# Residue replacements in a minibinder against a BIG2 domain-containing protein

The binder covers a surface of β-strands and adjoining loops, where exposed hydrophobic side chains lie among serines, threonines and arginines. This surface belongs to a BIG2 domain-containing protein from the Bacteroidota/Chlorobiota group. All structures and binding outcomes described here are computed predictions, not measurements.

Target sequence: MKIEMLLLTVISLFALSCSTEPEPRAHIAVFPTTMTLKVGTSRPASAIVRDYKGIAPTIVWFSRGGAVALFPVSGTLVTVTGRQVGVDAARATVSSYTVDDGFLTVTVTR

Starting binder, 74 residues: QNVKDMELTEDMMQRAMELLQKFFDDNITYGDDDPGWYDADGNKLSKEELYAILKAAKDKIILQVKKEEYAAQQ

The binder's first helix runs from target F31, met by E10, M13, Q14 and M17, to target R43 and P44, met by L20, Q21, F24 and D25. Its second helix covers target F71, P72 and L77, while W37, on its second strand, rests against target T41 and S42. Residues belong to the binder unless marked as the target's. Each step modifies the best design so far and is compared with it.

1. Q14E, F24Y and Y51H together are predicted to weaken binding greatly. In the starting design, Q14 lies against target F31, F24 against target S42 and P44, and Y51 against target F71, P72 and L77. The variant cannot be placed reliably on the target, so its contacts give no clue to which replacement matters. The starting design is kept.

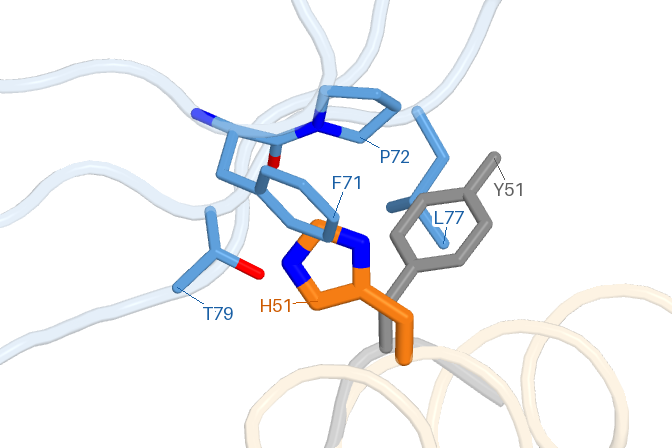
Y51H overlaid on the earlier pose near target F71, P72, L77 and T79, with the old side chain gray, the new one orange and target residues blue. Each close-up shows one of several predicted models, with close polar atoms joined by dashes; the text counts only contacts that most of the models share.

2. Y30T, E48F and L50T are predicted to weaken binding sharply and are discarded. On the second helix, F48 meets target F71 as the glutamate did. The threonines lose the light contacts of Y30 with target G40 and of L50 with target T79, and K58 loses its hydrogen bond to the backbone of target T76. The smaller side chains may support the interface less well.

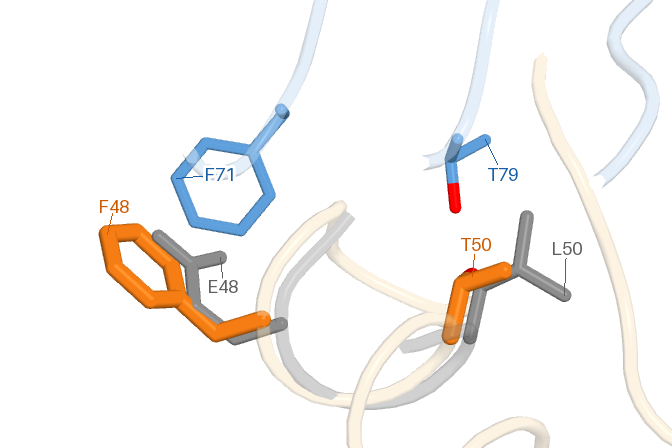
E48F and L50T beside target F71 and T79.

3. With L20F, F24R and K55R, binding is predicted to weaken substantially. L20 and F24 originally share target P44, and K55 rests on target L77. Added bulk and charge could suit the nonpolar proline ring poorly, but the variant's position is too uncertain to confirm this. None of the replacements is retained.

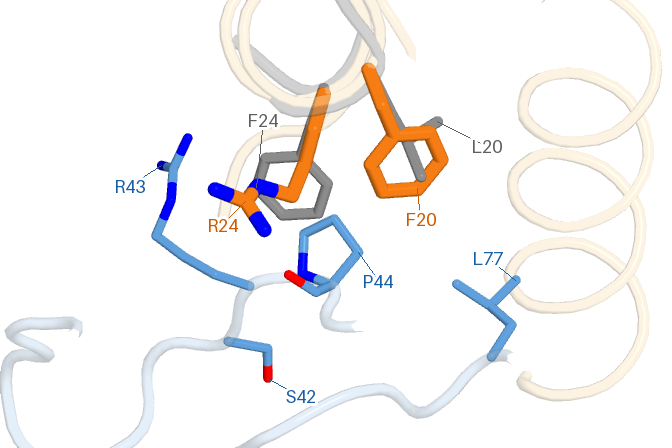
F24R and L20F superimposed on the earlier pose, with target S42, R43, P44 and L77.

4. L20F, Y30F and Y51F are also predicted to weaken binding greatly and are dropped. They enlarge the side chain facing target P44 and strip the hydroxyls from the tyrosines near target G40 and F71. No dependable pose emerges. L20F recurs from step 3, which makes it a suspect without isolating it.

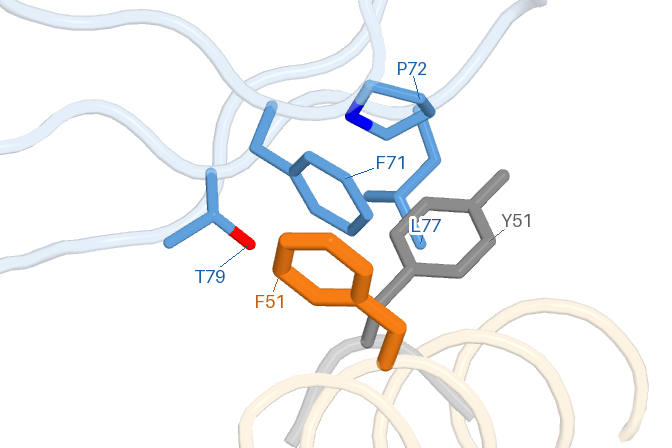
Y51F placed on the earlier pose among target F71, P72, L77 and T79.

5. W37Y, K47P and Y51H are predicted to strengthen binding greatly, and all are carried forward. Y37 stays against target T41 and S42, but its hydrogen bond now goes to that serine's backbone. P47 and H51 keep their predecessors' partners around target F71. M17 gains contact with target P44 as Q21 and L54 lose it, and Q21 settles against target R43. The backbone bond may anchor the strand better, and proline may steady the start of the second helix, though their effects cannot be separated.

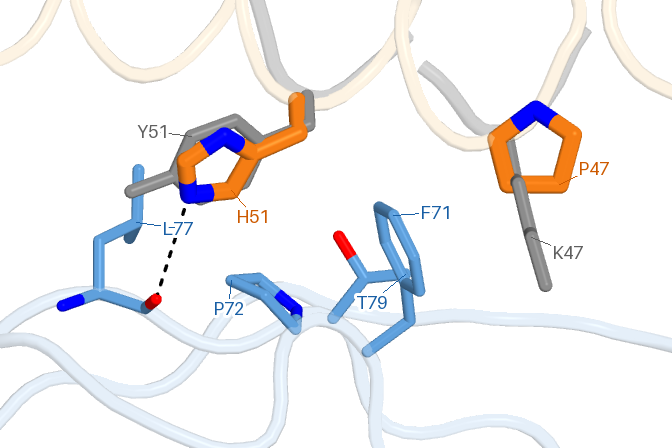
Y51H and K47P with target F71, P72, L77 and T79.

6. Introducing M13F, Q21F and H51F is predicted to weaken binding severely, so the step 5 design stands. There, M13 contacts target F31 and I48, Q21 target R43, and H51 target F71, P72 and L77. Rigid phenyl rings might fit less readily than these flexible or polar side chains, but the variant has no trustworthy placement to show it.

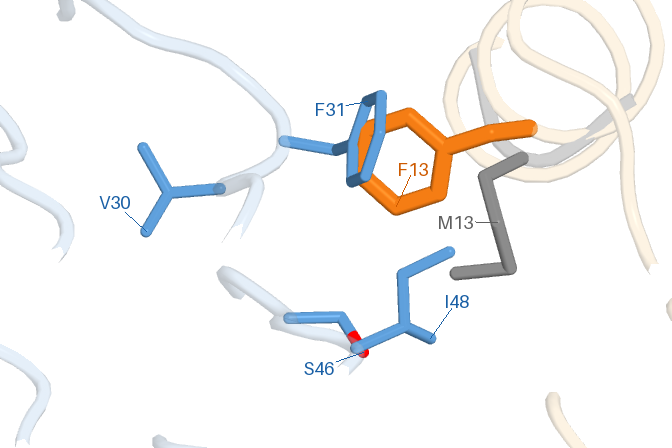
M13F overlaid on the earlier pose near target V30, F31, S46 and I48.

7. For E10R, Q14R and F24M, the prediction is a large weakening of binding, and the set is dropped. Beforehand, E10 lies on target A29 and F31, Q14 grazes target F31, and F24 meets target P44. The new contacts are unresolved. One possibility is that positive charge on this end of the first helix is unwelcome near target R50.

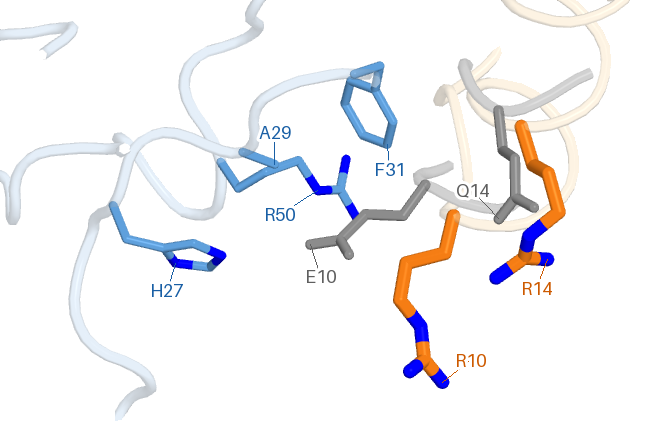
E10R and Q14R on the earlier pose, with target H27, A29, F31 and R50.

8. L8P, E48Q and L54Y are predicted to weaken binding greatly and are not kept. The backbone of loop residue L8 hydrogen-bonds to target R50, E48 contacts target F71, and L54 skims target P44, L77 and T79. Proline could distort the loop and tyrosine could crowd the interface, although both ideas are conjecture without a reliable pose.

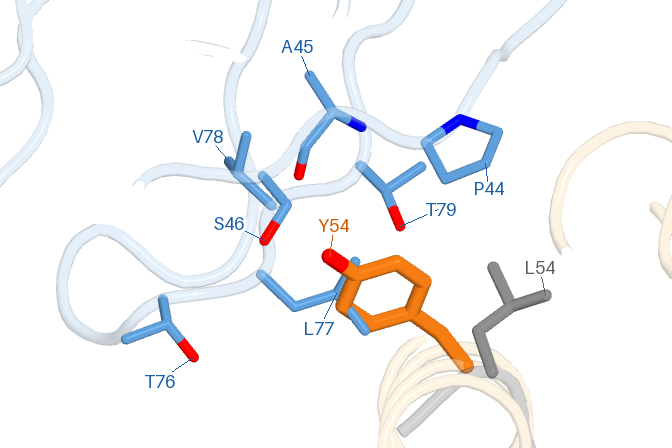
L54Y superimposed on the earlier pose, with nearby target residues including P44, S46, L77 and T79.

9. E10K, Y37R and K58R are predicted to weaken binding by a wide margin and are rejected. The binder shifts: K10 keeps target F31 but loses target A29, and M13 leaves target I48. R37 only brushes the strand that Y37 held, losing the bond to the backbone of target S42. R58 gains packing and a backbone hydrogen bond at target T76, apparently too little to compensate.

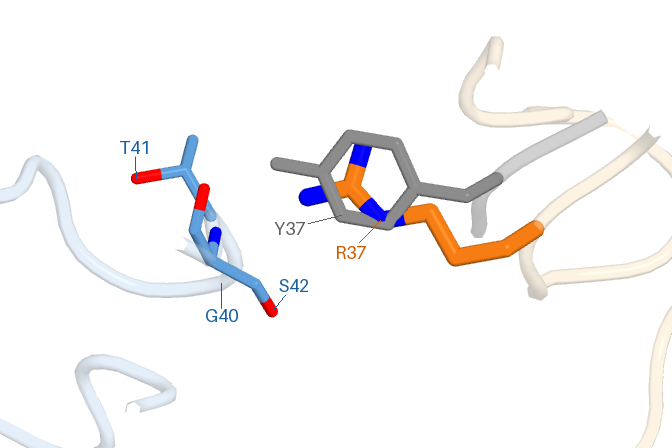
Y37R beside target G40, T41 and S42.

10. With L54M, K55R and K58P, all on the second helix, binding is predicted to weaken sharply. L54 and K55 lightly touch target L77, while K58 rests on it and hydrogen-bonds to target S46 and T76. Proline cannot supply those bonds and may bend the helix. The variant has no credible pose and is set aside.

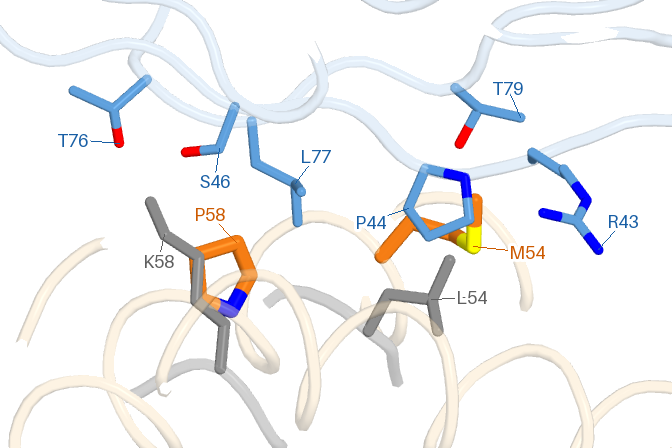
L54M and K58P overlaid on the earlier pose near target P44, S46, T76 and L77.

11. Q14E, Q21W and K58F are predicted to strengthen binding, making this the best design so far. Where Q21 lay against target R43, W21 spreads across target P32, M35, R43 and P44 and hydrogen-bonds to the backbone of target P44. Its indole offers both a broad face and a donor, plausibly explaining much of the gain. E14 sits more firmly on target F31, and F58 keeps target L77 while giving up the lysine's hydrogen bonds. L20, F24 and L54 gain contacts with target L77, R43 and P44, respectively.

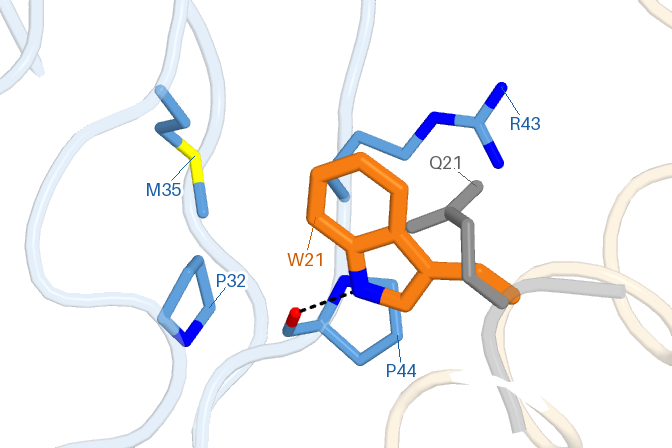
Q21W among target P32, M35, R43 and P44.

12. W21E, F24A and D25W are predicted to weaken binding and are not adopted. E21 forms a salt bridge with target R43 but gives up the tryptophan's broad coverage. A24 loses target S42 and R43, and W25 finds no lasting partner in place of the aspartate's salt bridge. New contacts, Y30 with target T41 and an H51 hydrogen bond to target T79, seem insufficient to offset this.

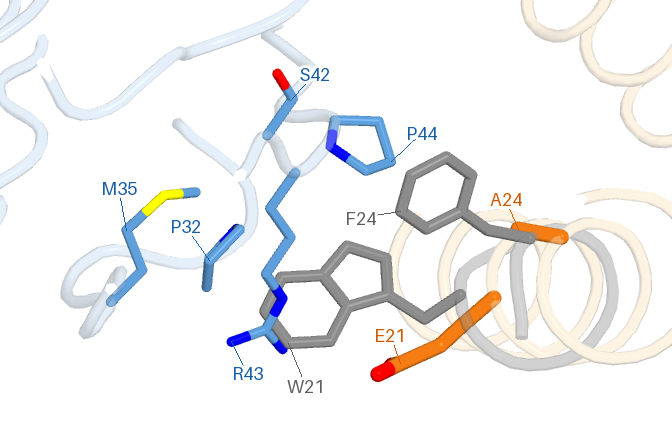
W21E and F24A with target P32, M35, S42, R43 and P44.

13. Combining E10W, E14Y and P47Y is predicted to weaken binding greatly, so the step 11 design remains. Its glutamates lie against target F31, and P47 grazes target F71. Setting aromatic rings beside these phenylalanines brings no benefit in this combination, and the uncertain pose leaves the cause open.

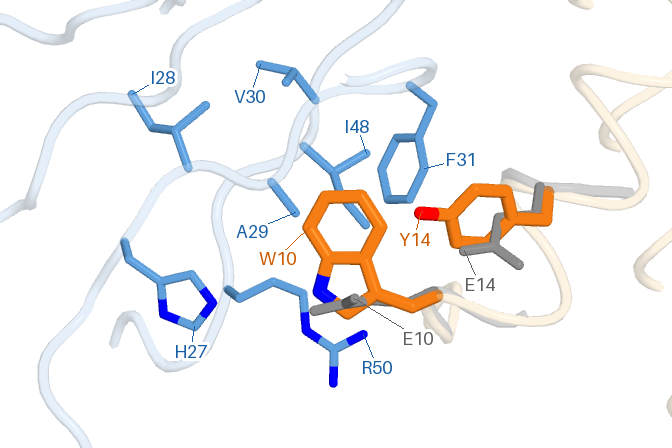
E10W and E14Y on the earlier pose, with target residues including A29, F31, I48 and R50.

14. W21Q, F24M and H51Y are predicted to leave binding about the same and are not carried forward. Q21 trades the tryptophan's contacts for a hydrogen bond to target R43, M24 only skims the surface, and Y51 keeps the histidine's partners. M17 exchanges target F31 for target L77, while Y30 gains target T41 and F58 target T76. These gains may compensate, suggesting that W21 is not indispensable.

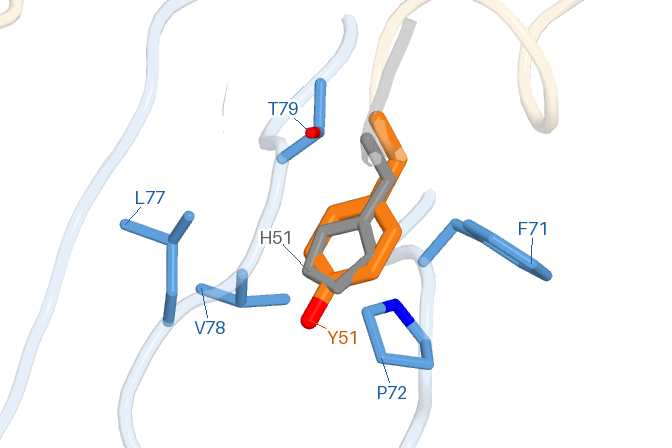
H51Y beside target F71, P72, L77, V78 and T79.

15. With W21H, H51Y and Q64E, binding is predicted to weaken, and the variant is dropped. H21 preserves contact with target P32 and P44, including the backbone hydrogen bond, but loses target M35 and R43. Y51 adds a bond to the backbone of target L77, and position 64 has no persistent contact before or after. The smaller ring at 21 may contribute, though step 14 shows that size alone does not decide the outcome.

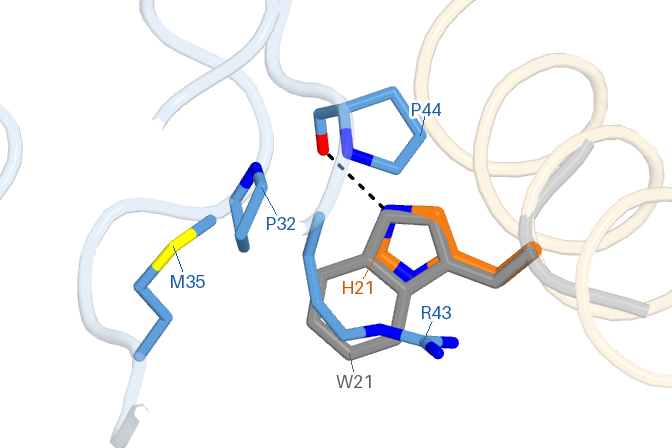
W21H with target P32, M35, R43 and P44.

16. L8E, L20K and E48D are predicted to weaken binding severely and are discarded. L20 sits between target P44 and L77, a nonpolar setting where lysine would probably be costly to bury. L8 and E48 adjoin target R50 and F71, respectively. The variant cannot be positioned with confidence, so any of these sites could contribute.

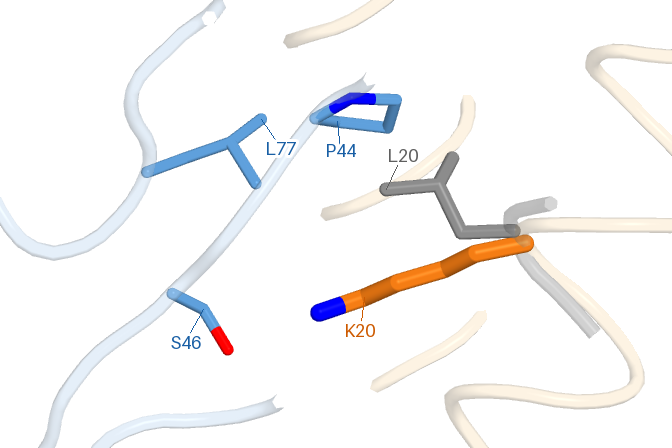
L20K overlaid on the earlier pose near target P44, S46 and L77.

17. M17L, Y30F and F58L are predicted to weaken binding greatly and are not retained. M17 spans target F31, P44, A45 and S46, whereas L17 meets target S46 and T76 in a shifted pose. E10, M13 and E14 all leave target F31, and E10 approaches the like-charged target D51. L58 keeps target L77, while F30 loses the tyrosine's light contacts. Branched leucine may be unable to seat the helix as methionine does.

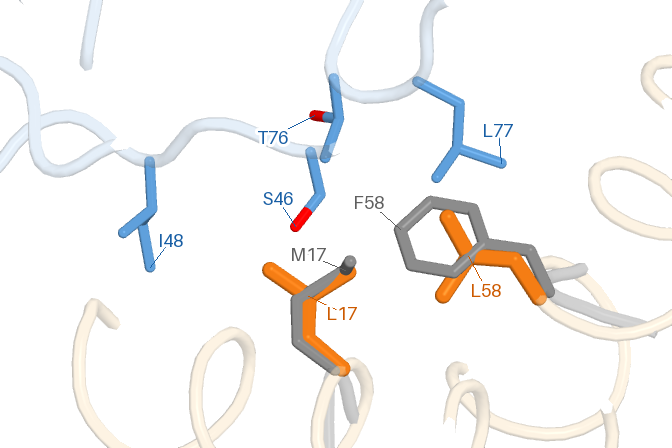
M17L and F58L with target S46, I48, T76 and L77, the old binder superimposed on the new pose.

18. E7N, Y30E and E48F are predicted to leave binding essentially unchanged, so the best design so far stays. N7 loses a glancing contact with target R50, E30 still brushes target T41, and F48 takes the glutamate's place against target F71. This tolerance suggests that the loss in step 2 owed more to the threonines than to E48F.

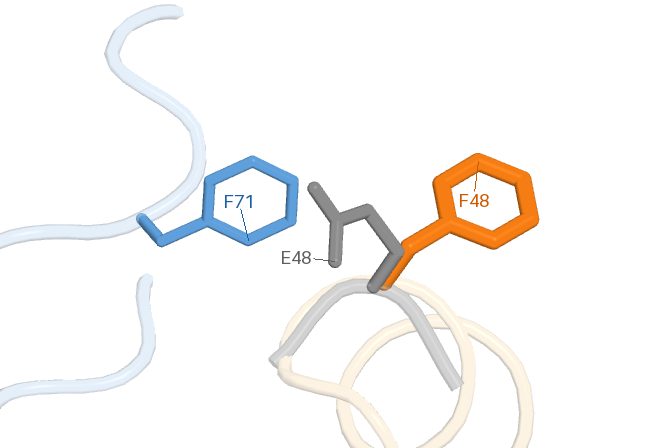
E48F beside target F71.

19. E10F, F24Y and P47K are predicted to weaken binding sharply and are rejected. F10 keeps target A29 and F31, Y24 adds target P44 and a bond to the backbone of target S42, and K47 meets target F71 more fully. Elsewhere, M17 loses target P44 and H51 loses target L77. These mixed changes do not explain so large a loss.

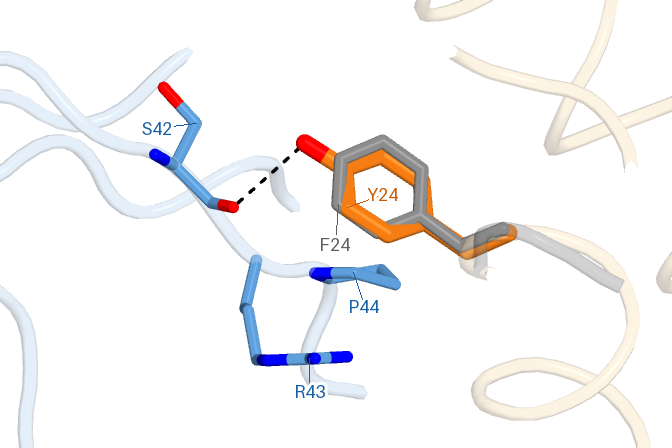
F24Y with target S42, R43 and P44.

The best design overall comes from step 11. It carries Q14E, Q21W, W37Y, K47P, Y51H and K58F, has a confidently modelled interface, and is predicted to bind far more strongly than the starting design.

Final sequence: QNVKDMELTEDMMERAMELLWKFFDDNITYGDDDPGYYDADGNKLSPEELHAILKAAFDKIILQVKKEEYAAQQ

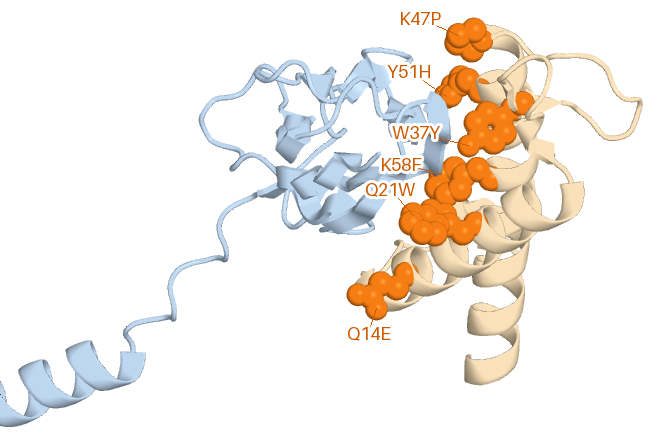
The final complex, with the target pale blue, the binder pale orange and side chains that differ from the start shown as orange spheres.

Because replacements were made in groups, preferences at single positions are inferences. The predictions favor a hydrophobic face on the first helix: flexible M13 and M17 around target F31, and L20 between target P44 and L77. Position 21 is well served by a broad ring that donates a hydrogen bond to the backbone of target P44, although glutamine does comparably in one combination. F24 and the acidic D25 engage target R43, while E10 and E14 flank target F31 and the L8 backbone holds target R50.

Elsewhere, the predictions favor tyrosine at 37, bonded to the backbone of target S42, together with P47 and H51 near target F71. Target L77 is covered by H51, K55 and F58, and hydrogen bonds from position 58 appear dispensable. Positions 7, 30 and 48 tolerate some variation.

The predictions disfavor combinations that put charge or extra bulk at 20, leucine at 17, basic or aromatic residues at 10 and 14, tyrosine or arginine at 24, arginine at 37, phenylalanine at 51, or proline at 8 or 58. Extra local contacts do not by themselves improve predicted binding, and the favored designs keep both helices seated across target F31, P44 and L77.